Tuning a nanobody against ClpS

How does a binder cover a greasy patch that has charges around its edge? That is the problem posed by this site on ClpS, the ATP-dependent Clp protease adapter protein from Gammaproteobacteria. Its helices display methionine, valine and leucine beside acidic and basic side chains, while an adjoining loop offers an aspartate and exposed backbone.

The target sequence is: MKNEVNKEYTTNLEALTETGEPPLYAVVVHNDDFTPMEFVVGILEKFFFMDRQQAAQTMLEAHTNGKAACGIFSKDYAESKIVQVIEYAHTHEHPLHCSMEVA

The starting nanobody is: EVQLVESGGGLVKPGGSLRLSCAASGFTLSDYAMAWFRQAPGKEREFVSAIFSDGLTFYARSVKGRFTISRDNAKNSLYLQMNSLRAEDTAVYYCAAAGKPISNLKPGTFDYWGQGTLVTVSS

Co-folded model of the target and the binder:
Amino acid sequence: MKNEVNKEYTTNLEALTETGEPPLYAVVVHNDDFTPMEFVVGILEKFFFMDRQQAAQTMLEAHTNGKAACGIFSKDYAESKIVQVIEYAHTHEHPLHCSMEVA
Amino acid sequence: EVQLVESGGGLVKPGGSLRLSCAASGFTLSDYAMAWFRQAPGKEREFVSAIFSDGLTFYARSVKGRFTISRDNAKNSLYLQMNSLRAEDTAVYYCAAAGKPISNLKPGTFDYWGQGTLVTVSS
Repeated sequence: MKNEVNKEYTTNLEALTETGEPPLYAVVVHNDDFTPMEFVVGILEKFFFMDRQQAAQTMLEAHTNGKAACGIFSKDYAESKIVQVIEYAHTHEHPLHCSMEVA
Repeated sequence: EVQLVESGGGLVKPGGSLRLSCAASGFTLSDYAMAWFRQAPGKEREFVSAIFSDGLTFYARSVKGRFTISRDNAKNSLYLQMNSLRAEDTAVYYCAAAGKPISNLKPGTFDYWGQGTLVTVSS
């Protein structure tokens, strides 16, 4: 059972040596040529609680730079936000891509 | 017949101001996404500012805080107030309209174009 013990021990040790807290993640929306810009603004307002001006600025940043950060979260919350955004966009038949990056 | 006619261009010194106008006919301007583009000699046409049918506005980073897009539905006209003008703002300015939701700010997304008005910023 050395392999299972080493696996568990290594996993616990890595969690403890990561400064005592997990890394944070930026949730990022990606520009595409098919999702309406007003829809992306709505996503930013609805899921990232931006006001309209902030959301418009963030959407324009995504258009200009290819992507834009929407917020910084723990891993689990970033994953949850990504799923929510993608499912909402899918329901409205838009191909909007959303991902996360270590902050 | 859809037409967009720009006016208000001219020669201005750096730091000066100009107000561009775009008169629309053949459609109701407020039902469209409206934009200003500009093209300097030897360069590609580039996005300046847009106002969407719901009133949401967008500005290129190079003009944000200096330029203001607006519209007057009663006159069916689009405006661009340009303040703190710089030599780099020298270009032919174009008014453009799209009758569908737009997904990017590339020129190809816009269906209708004016003939342009020249703005020259020079000492």

Nothing here is measured; every structure and outcome comes from a computational prediction. Residues are numbered sequentially along each chain, without an antibody numbering scheme. Mutations are always in the binder, and each candidate is built from the best design so far and compared with it.

Q: Binder L105, in CDR3, rests against target M37 and H63, and its backbone hydrogen-bonds to H63. Would L105H disrupt binding?

A: Yes, predicted binding is badly disrupted. The candidate has no reliable pose from which to read contacts, but a polar ring is probably a poor partner for the methionine.

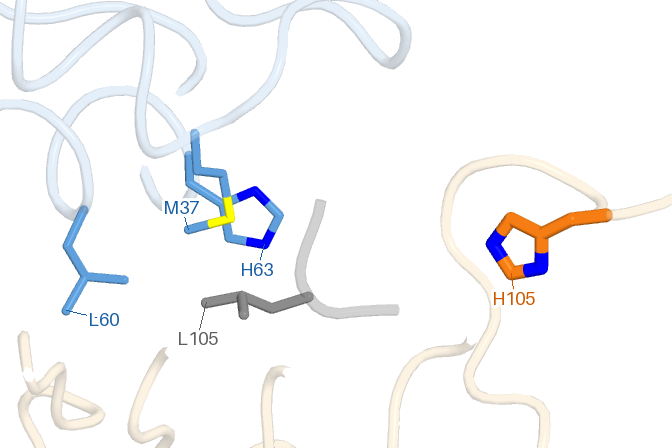
L105H is laid onto the earlier design's pose, with the old side chain gray, the new one orange, and target M37, L60 and H63 blue. Throughout, dashed lines are the polar contacts of just the one model drawn; the text follows the consensus of the predictions, so the two can differ.

Q: Binder S103, in CDR3, touches target D33 and F34 and hydrogen-bonds to the backbone of F34 and T35. Would S103L loosen the grip?

A: No, the modelled grip stays about the same, so serine remains. Leucine gives up those hydrogen bonds but reaches target P36. Elsewhere, binder T57 gains a hydrogen bond to target Q53, and binder I102 loses its packing against target M37. The gains and losses may cancel.

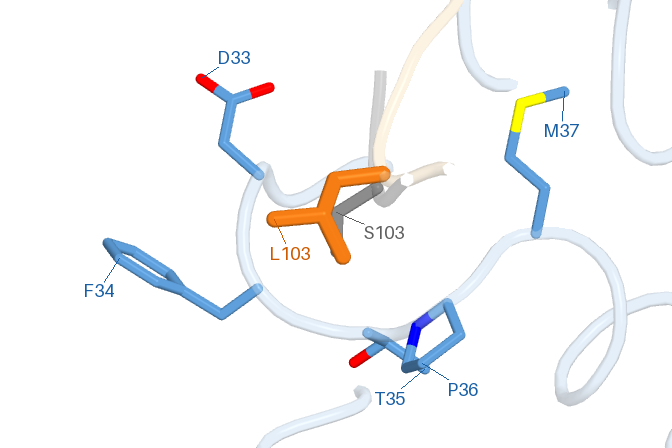
S103L is shown beside the target stretch from D33 to M37.

Q: Binder L56, in CDR2, nestles among target V41, R52 and A56. Does L56P make a better or a worse binder?

A: A far worse one, by prediction, with no dependable placement on the target. Proline has less reach and restricts the backbone, so it may both spoil the packing and distort the loop.

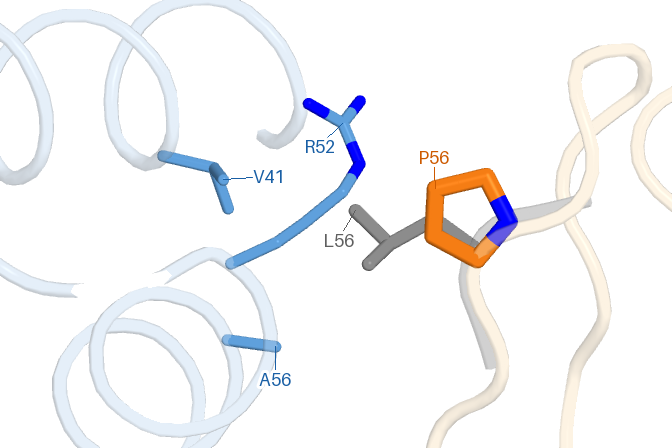
L56P is laid onto the earlier design's pose, near target V41, R52 and A56.

Q: Binder F52, in CDR2, lies against target M37 and E38. Would F52L disrupt binding?

A: No, computed binding looks undisturbed, and phenylalanine stays. Leucine touches only E38, while new backbone hydrogen bonds link binder D54 to target R52 and binder S103 to target H63. These may offset the lost packing.

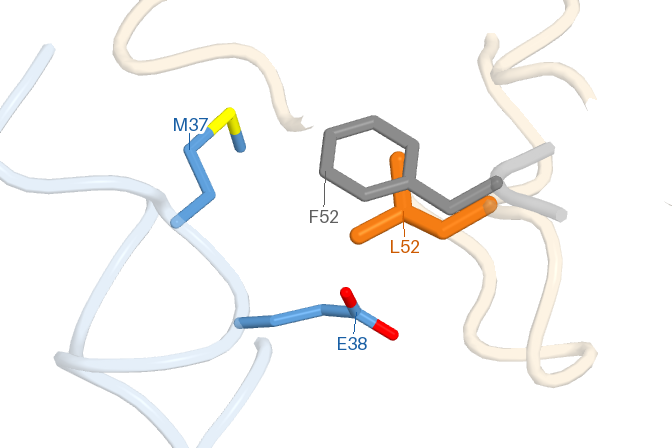
F52L is shown with target M37 and E38.

Q: If L105F replaced the leucine that meets target M37 and H63, would the binder lose grip?

A: No, its predicted grip is much the same, and the mutation is not kept. Phenylalanine contacts target M37 and L60. Binder S103 gains a backbone hydrogen bond to target H63, while binder F58 loses contact with M37. Taken with histidine, this suggests that position 105 accepts a ring provided it is nonpolar.

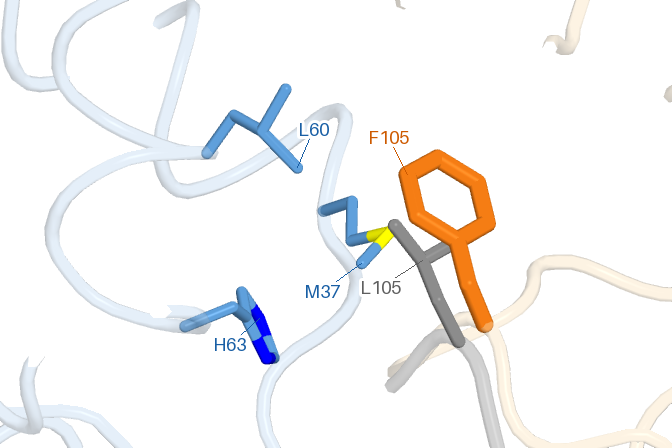
L105F is shown with target M37, L60 and H63.

Q: S103T adds a methyl group to the serine that bonds to the backbone of target F34 and T35. Is this a better or a worse binder?

A: Neither; it is predicted to be comparable, so serine stays. Threonine bonds to the backbone of target D33 instead and packs along D33 through P36, while binder F58 parts from target M37. The loop seems to accept several arrangements about equally.

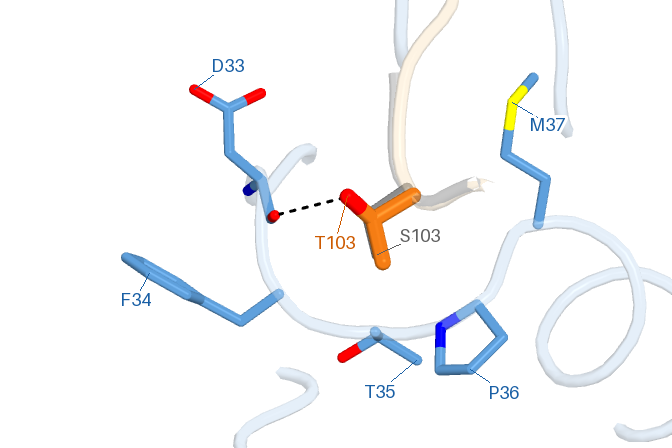
S103T is shown along target residues D33 to M37.

Q: L56V shortens the side chain lying among target V41, R52 and A56. Would it disrupt binding?

A: Yes, expected binding falls sharply, and the pose is uncertain. Valine is still nonpolar, so greasiness alone appears insufficient. Being shorter and branched closer to the backbone, it may fail to fill leucine's space.

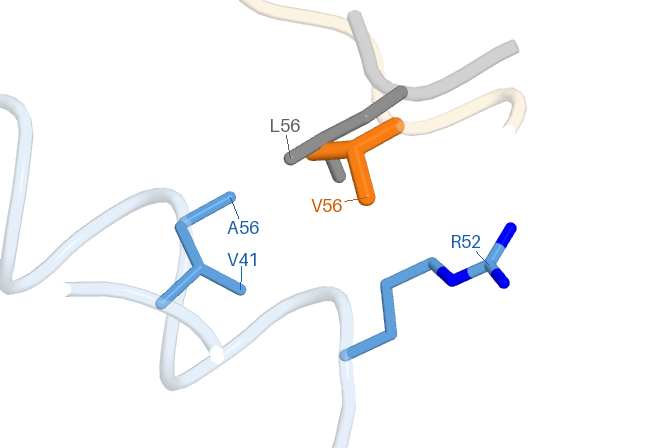
L56V is shown with target V41, R52 and A56.

Q: Binder N104, in CDR3, hydrogen-bonds to target D33 and leans on target H63. Would the N104W candidate lose grip?

A: Yes, its predicted grip loosens, and no trustworthy bound arrangement emerges. Tryptophan may be too bulky for a spot occupied by a small amide.

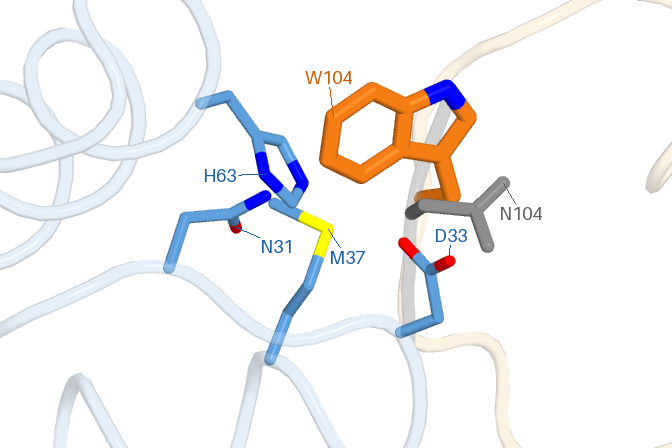
N104W is shown with target N31, D33, M37 and H63.

Q: L56R puts a positive charge where leucine touches target V41, R52 and A56. Is the binder better or worse for it?

A: Far worse in the prediction, which cannot place it with confidence. A likely reason is that arginine brings its charge into a largely nonpolar contact, next to the target's own arginine.

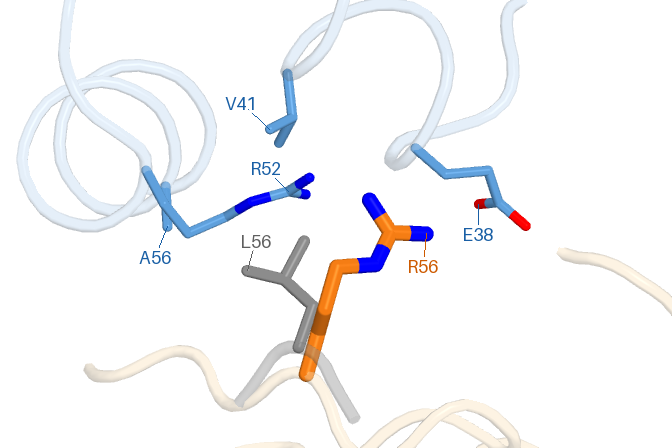
L56R is shown with target E38, V41, R52 and A56.

Q: N104F puts an aromatic ring in place of the amide between target D33 and H63. Would it disrupt binding?

A: Yes, modelled binding suffers greatly, and the pose is too doubtful to interpret. Phenylalanine cannot donate a hydrogen bond to the aspartate and, like tryptophan, may crowd the site.

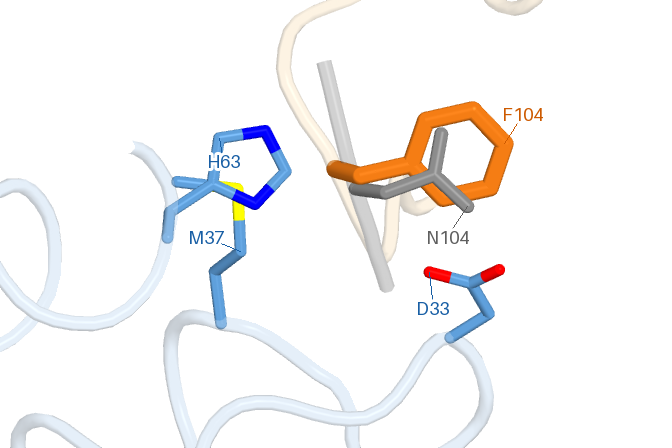
N104F is shown with target D33, M37 and H63.

Q: Binder D54, in CDR2, forms a salt bridge with target R52 and sits near target E38, which shares its charge. Would D54S loosen the grip?

A: No, the predicted grip tightens, and D54S is carried forward. Serine hydrogen-bonds to both E38 and R52. Relief from repulsion probably outweighs the lost salt bridge: a neutral hydroxyl can both donate and accept hydrogen bonds, which suits neighbours of opposite charge.

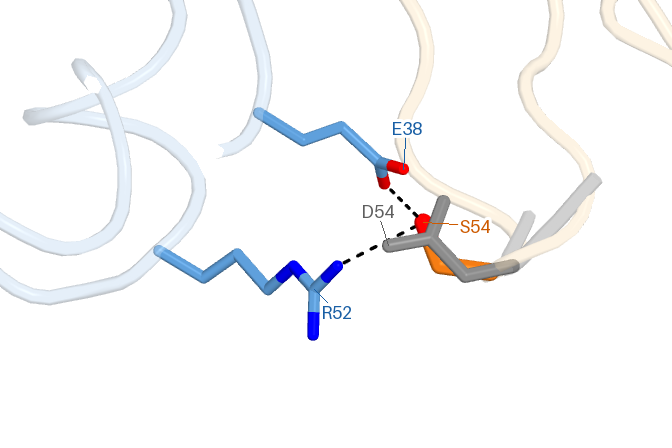
D54S is shown with target E38 and R52.

Q: Binder S103 sits by target D33 and F34, bonding to the loop's backbone. Does S103R give a better or a worse binder?

A: A better one, as computed, and it becomes the best design so far. Arginine keeps the bond to the F34 backbone and lies along target D33, F34 and P36, while binder framework residue F47 meets target L60. Leucine and threonine also reach P36 without benefit, so arginine's advantage may come from combining that reach with the F34 bond, or from its charge near an acidic loop.

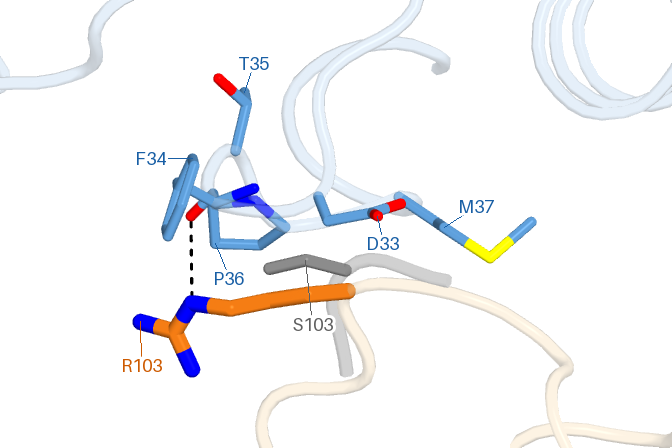
S103R is shown with target D33, F34, T35, P36 and M37.

Q: Binder K106, in CDR3, makes a salt bridge with target D33. Would K106R disrupt binding?

A: No, it enhances predicted binding and joins D54S+S103R in the best design so far. The salt bridge persists, and binder R103 stops packing against D33. Arginine's flat, charged end may pair better with the carboxylate, though the contacts alone do not explain the gain.

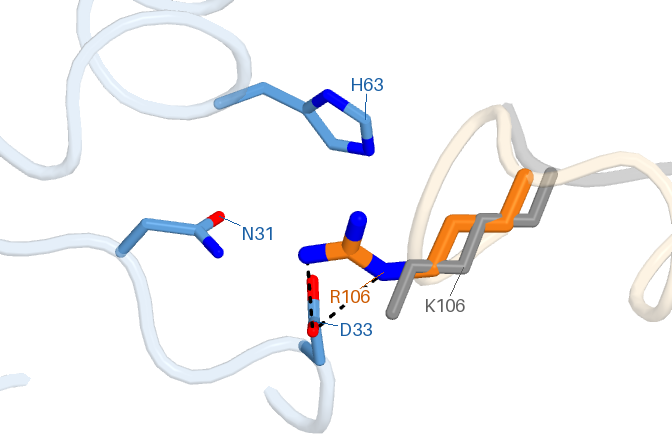
K106R is shown with target N31, D33 and H63.

Q: If L56F replaced the leucine against target V41, R52 and A56, would the binder lose grip?

A: Yes, its computed grip loosens greatly. The ring keeps V41 and R52 but exchanges A56 for target E38. Added packing of binder I102 on target M37 and binder L105 on target H63 does not compensate. With proline, valine and arginine also faring badly, this spot probably selects for leucine's shape.

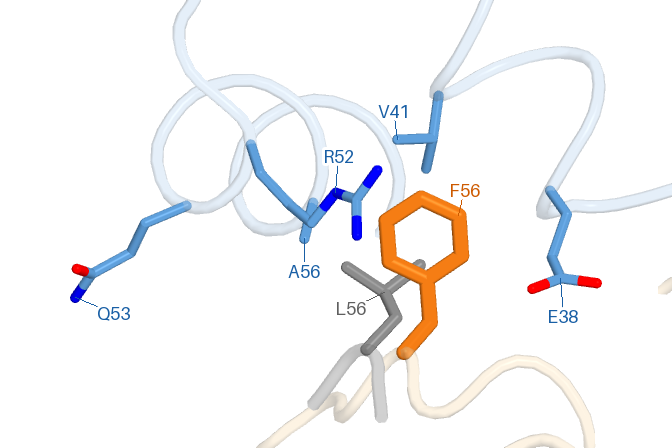
L56F is shown with target E38, V41, R52, Q53 and A56.

Q: In the best design so far, binder N104 rests against target H63, without its earlier bond to target D33. Does N104I make a better or a worse binder?

A: A much worse binder is predicted. Isoleucine touches D33 instead of H63, binder R106 loses its salt bridge to D33, and binder L56 loses contact with target A56. A greasy group beside the aspartate may obstruct its polar partners, which could also account for the aromatic candidates here.

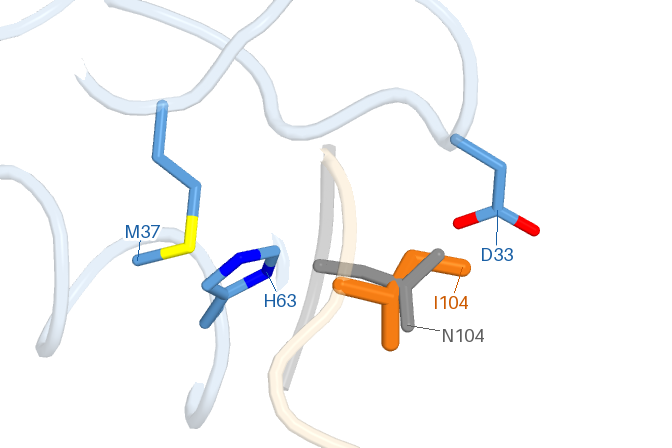
N104I is shown with target D33, M37 and H63.

Q: Binder R103 now lies against target F34 and P36 and bonds to the F34 backbone. Would R103S disrupt binding?

A: Yes, predicted binding weakens. Serine recovers its contact with target D33 and its bond to the T35 backbone, but no longer reaches P36. Binder F58 gains target V41, while binder L56 loses target A56. Arginine's length or charge thus appears useful even with R106 present.

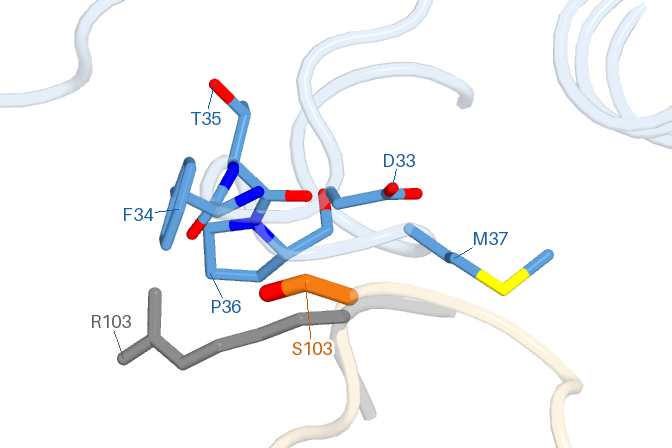
R103S is shown beside target residues D33 to M37.

Q: Binder T57, in CDR2, hydrogen-bonds to target Q53. Would the T57S candidate lose grip?

A: Yes, its grip is expected to loosen. Serine only grazes target Q53 and A56. Binder framework residue K64 also loses its hydrogen bond to target Q57, and binder P101 comes away from target P36. Threonine's methyl group may help orient the hydroxyl and steady the loop.

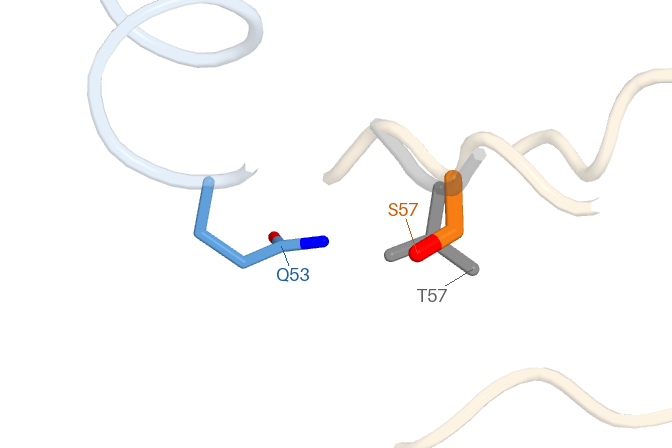
T57S is shown with target Q53.

The best design overall carries D54S+S103R+K106R. It is predicted to bind far better than the start, and its interface is modelled with confidence.

Its sequence is: EVQLVESGGGLVKPGGSLRLSCAASGFTLSDYAMAWFRQAPGKEREFVSAIFSSGLTFYARSVKGRFTISRDNAKNSLYLQMNSLRAEDTAVYYCAAAGKPIRNLRPGTFDYWGQGTLVTVSS

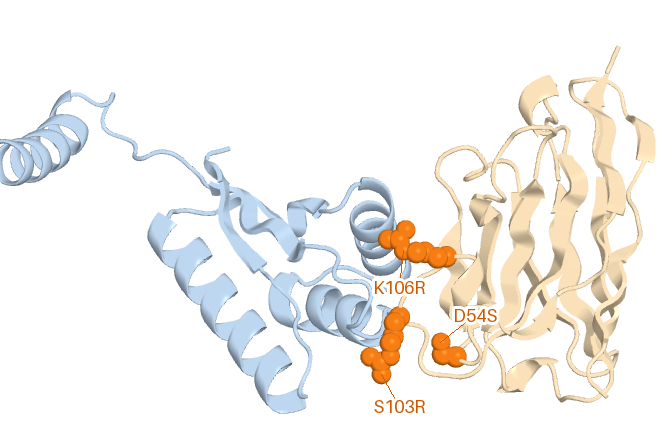
The final complex shows the target in pale blue, the binder in pale orange, and the side chains of D54S+S103R+K106R as orange spheres.

What, then, does this target want? On its helices, the predictions favor well-fitted nonpolar side chains. Binder L56, against target V41, R52 and A56, tolerates none of the replacements tried. Binder F52, F58 and L105 gather around target M37, with leucine or phenylalanine acceptable at 52 and 105. At the polar edge, the predictions favor a neutral serine at binder 54, between target E38 and R52, and threonine at binder 57, facing target Q53.

Along the target's loop, they favor arginine at binder 103, over target F34 and P36, and at binder 106, paired with target D33, with a small polar asparagine at 104. They argue against an acid facing target E38, histidine at binder 105, bulky or greasy residues at 104, and trimming 57 to serine.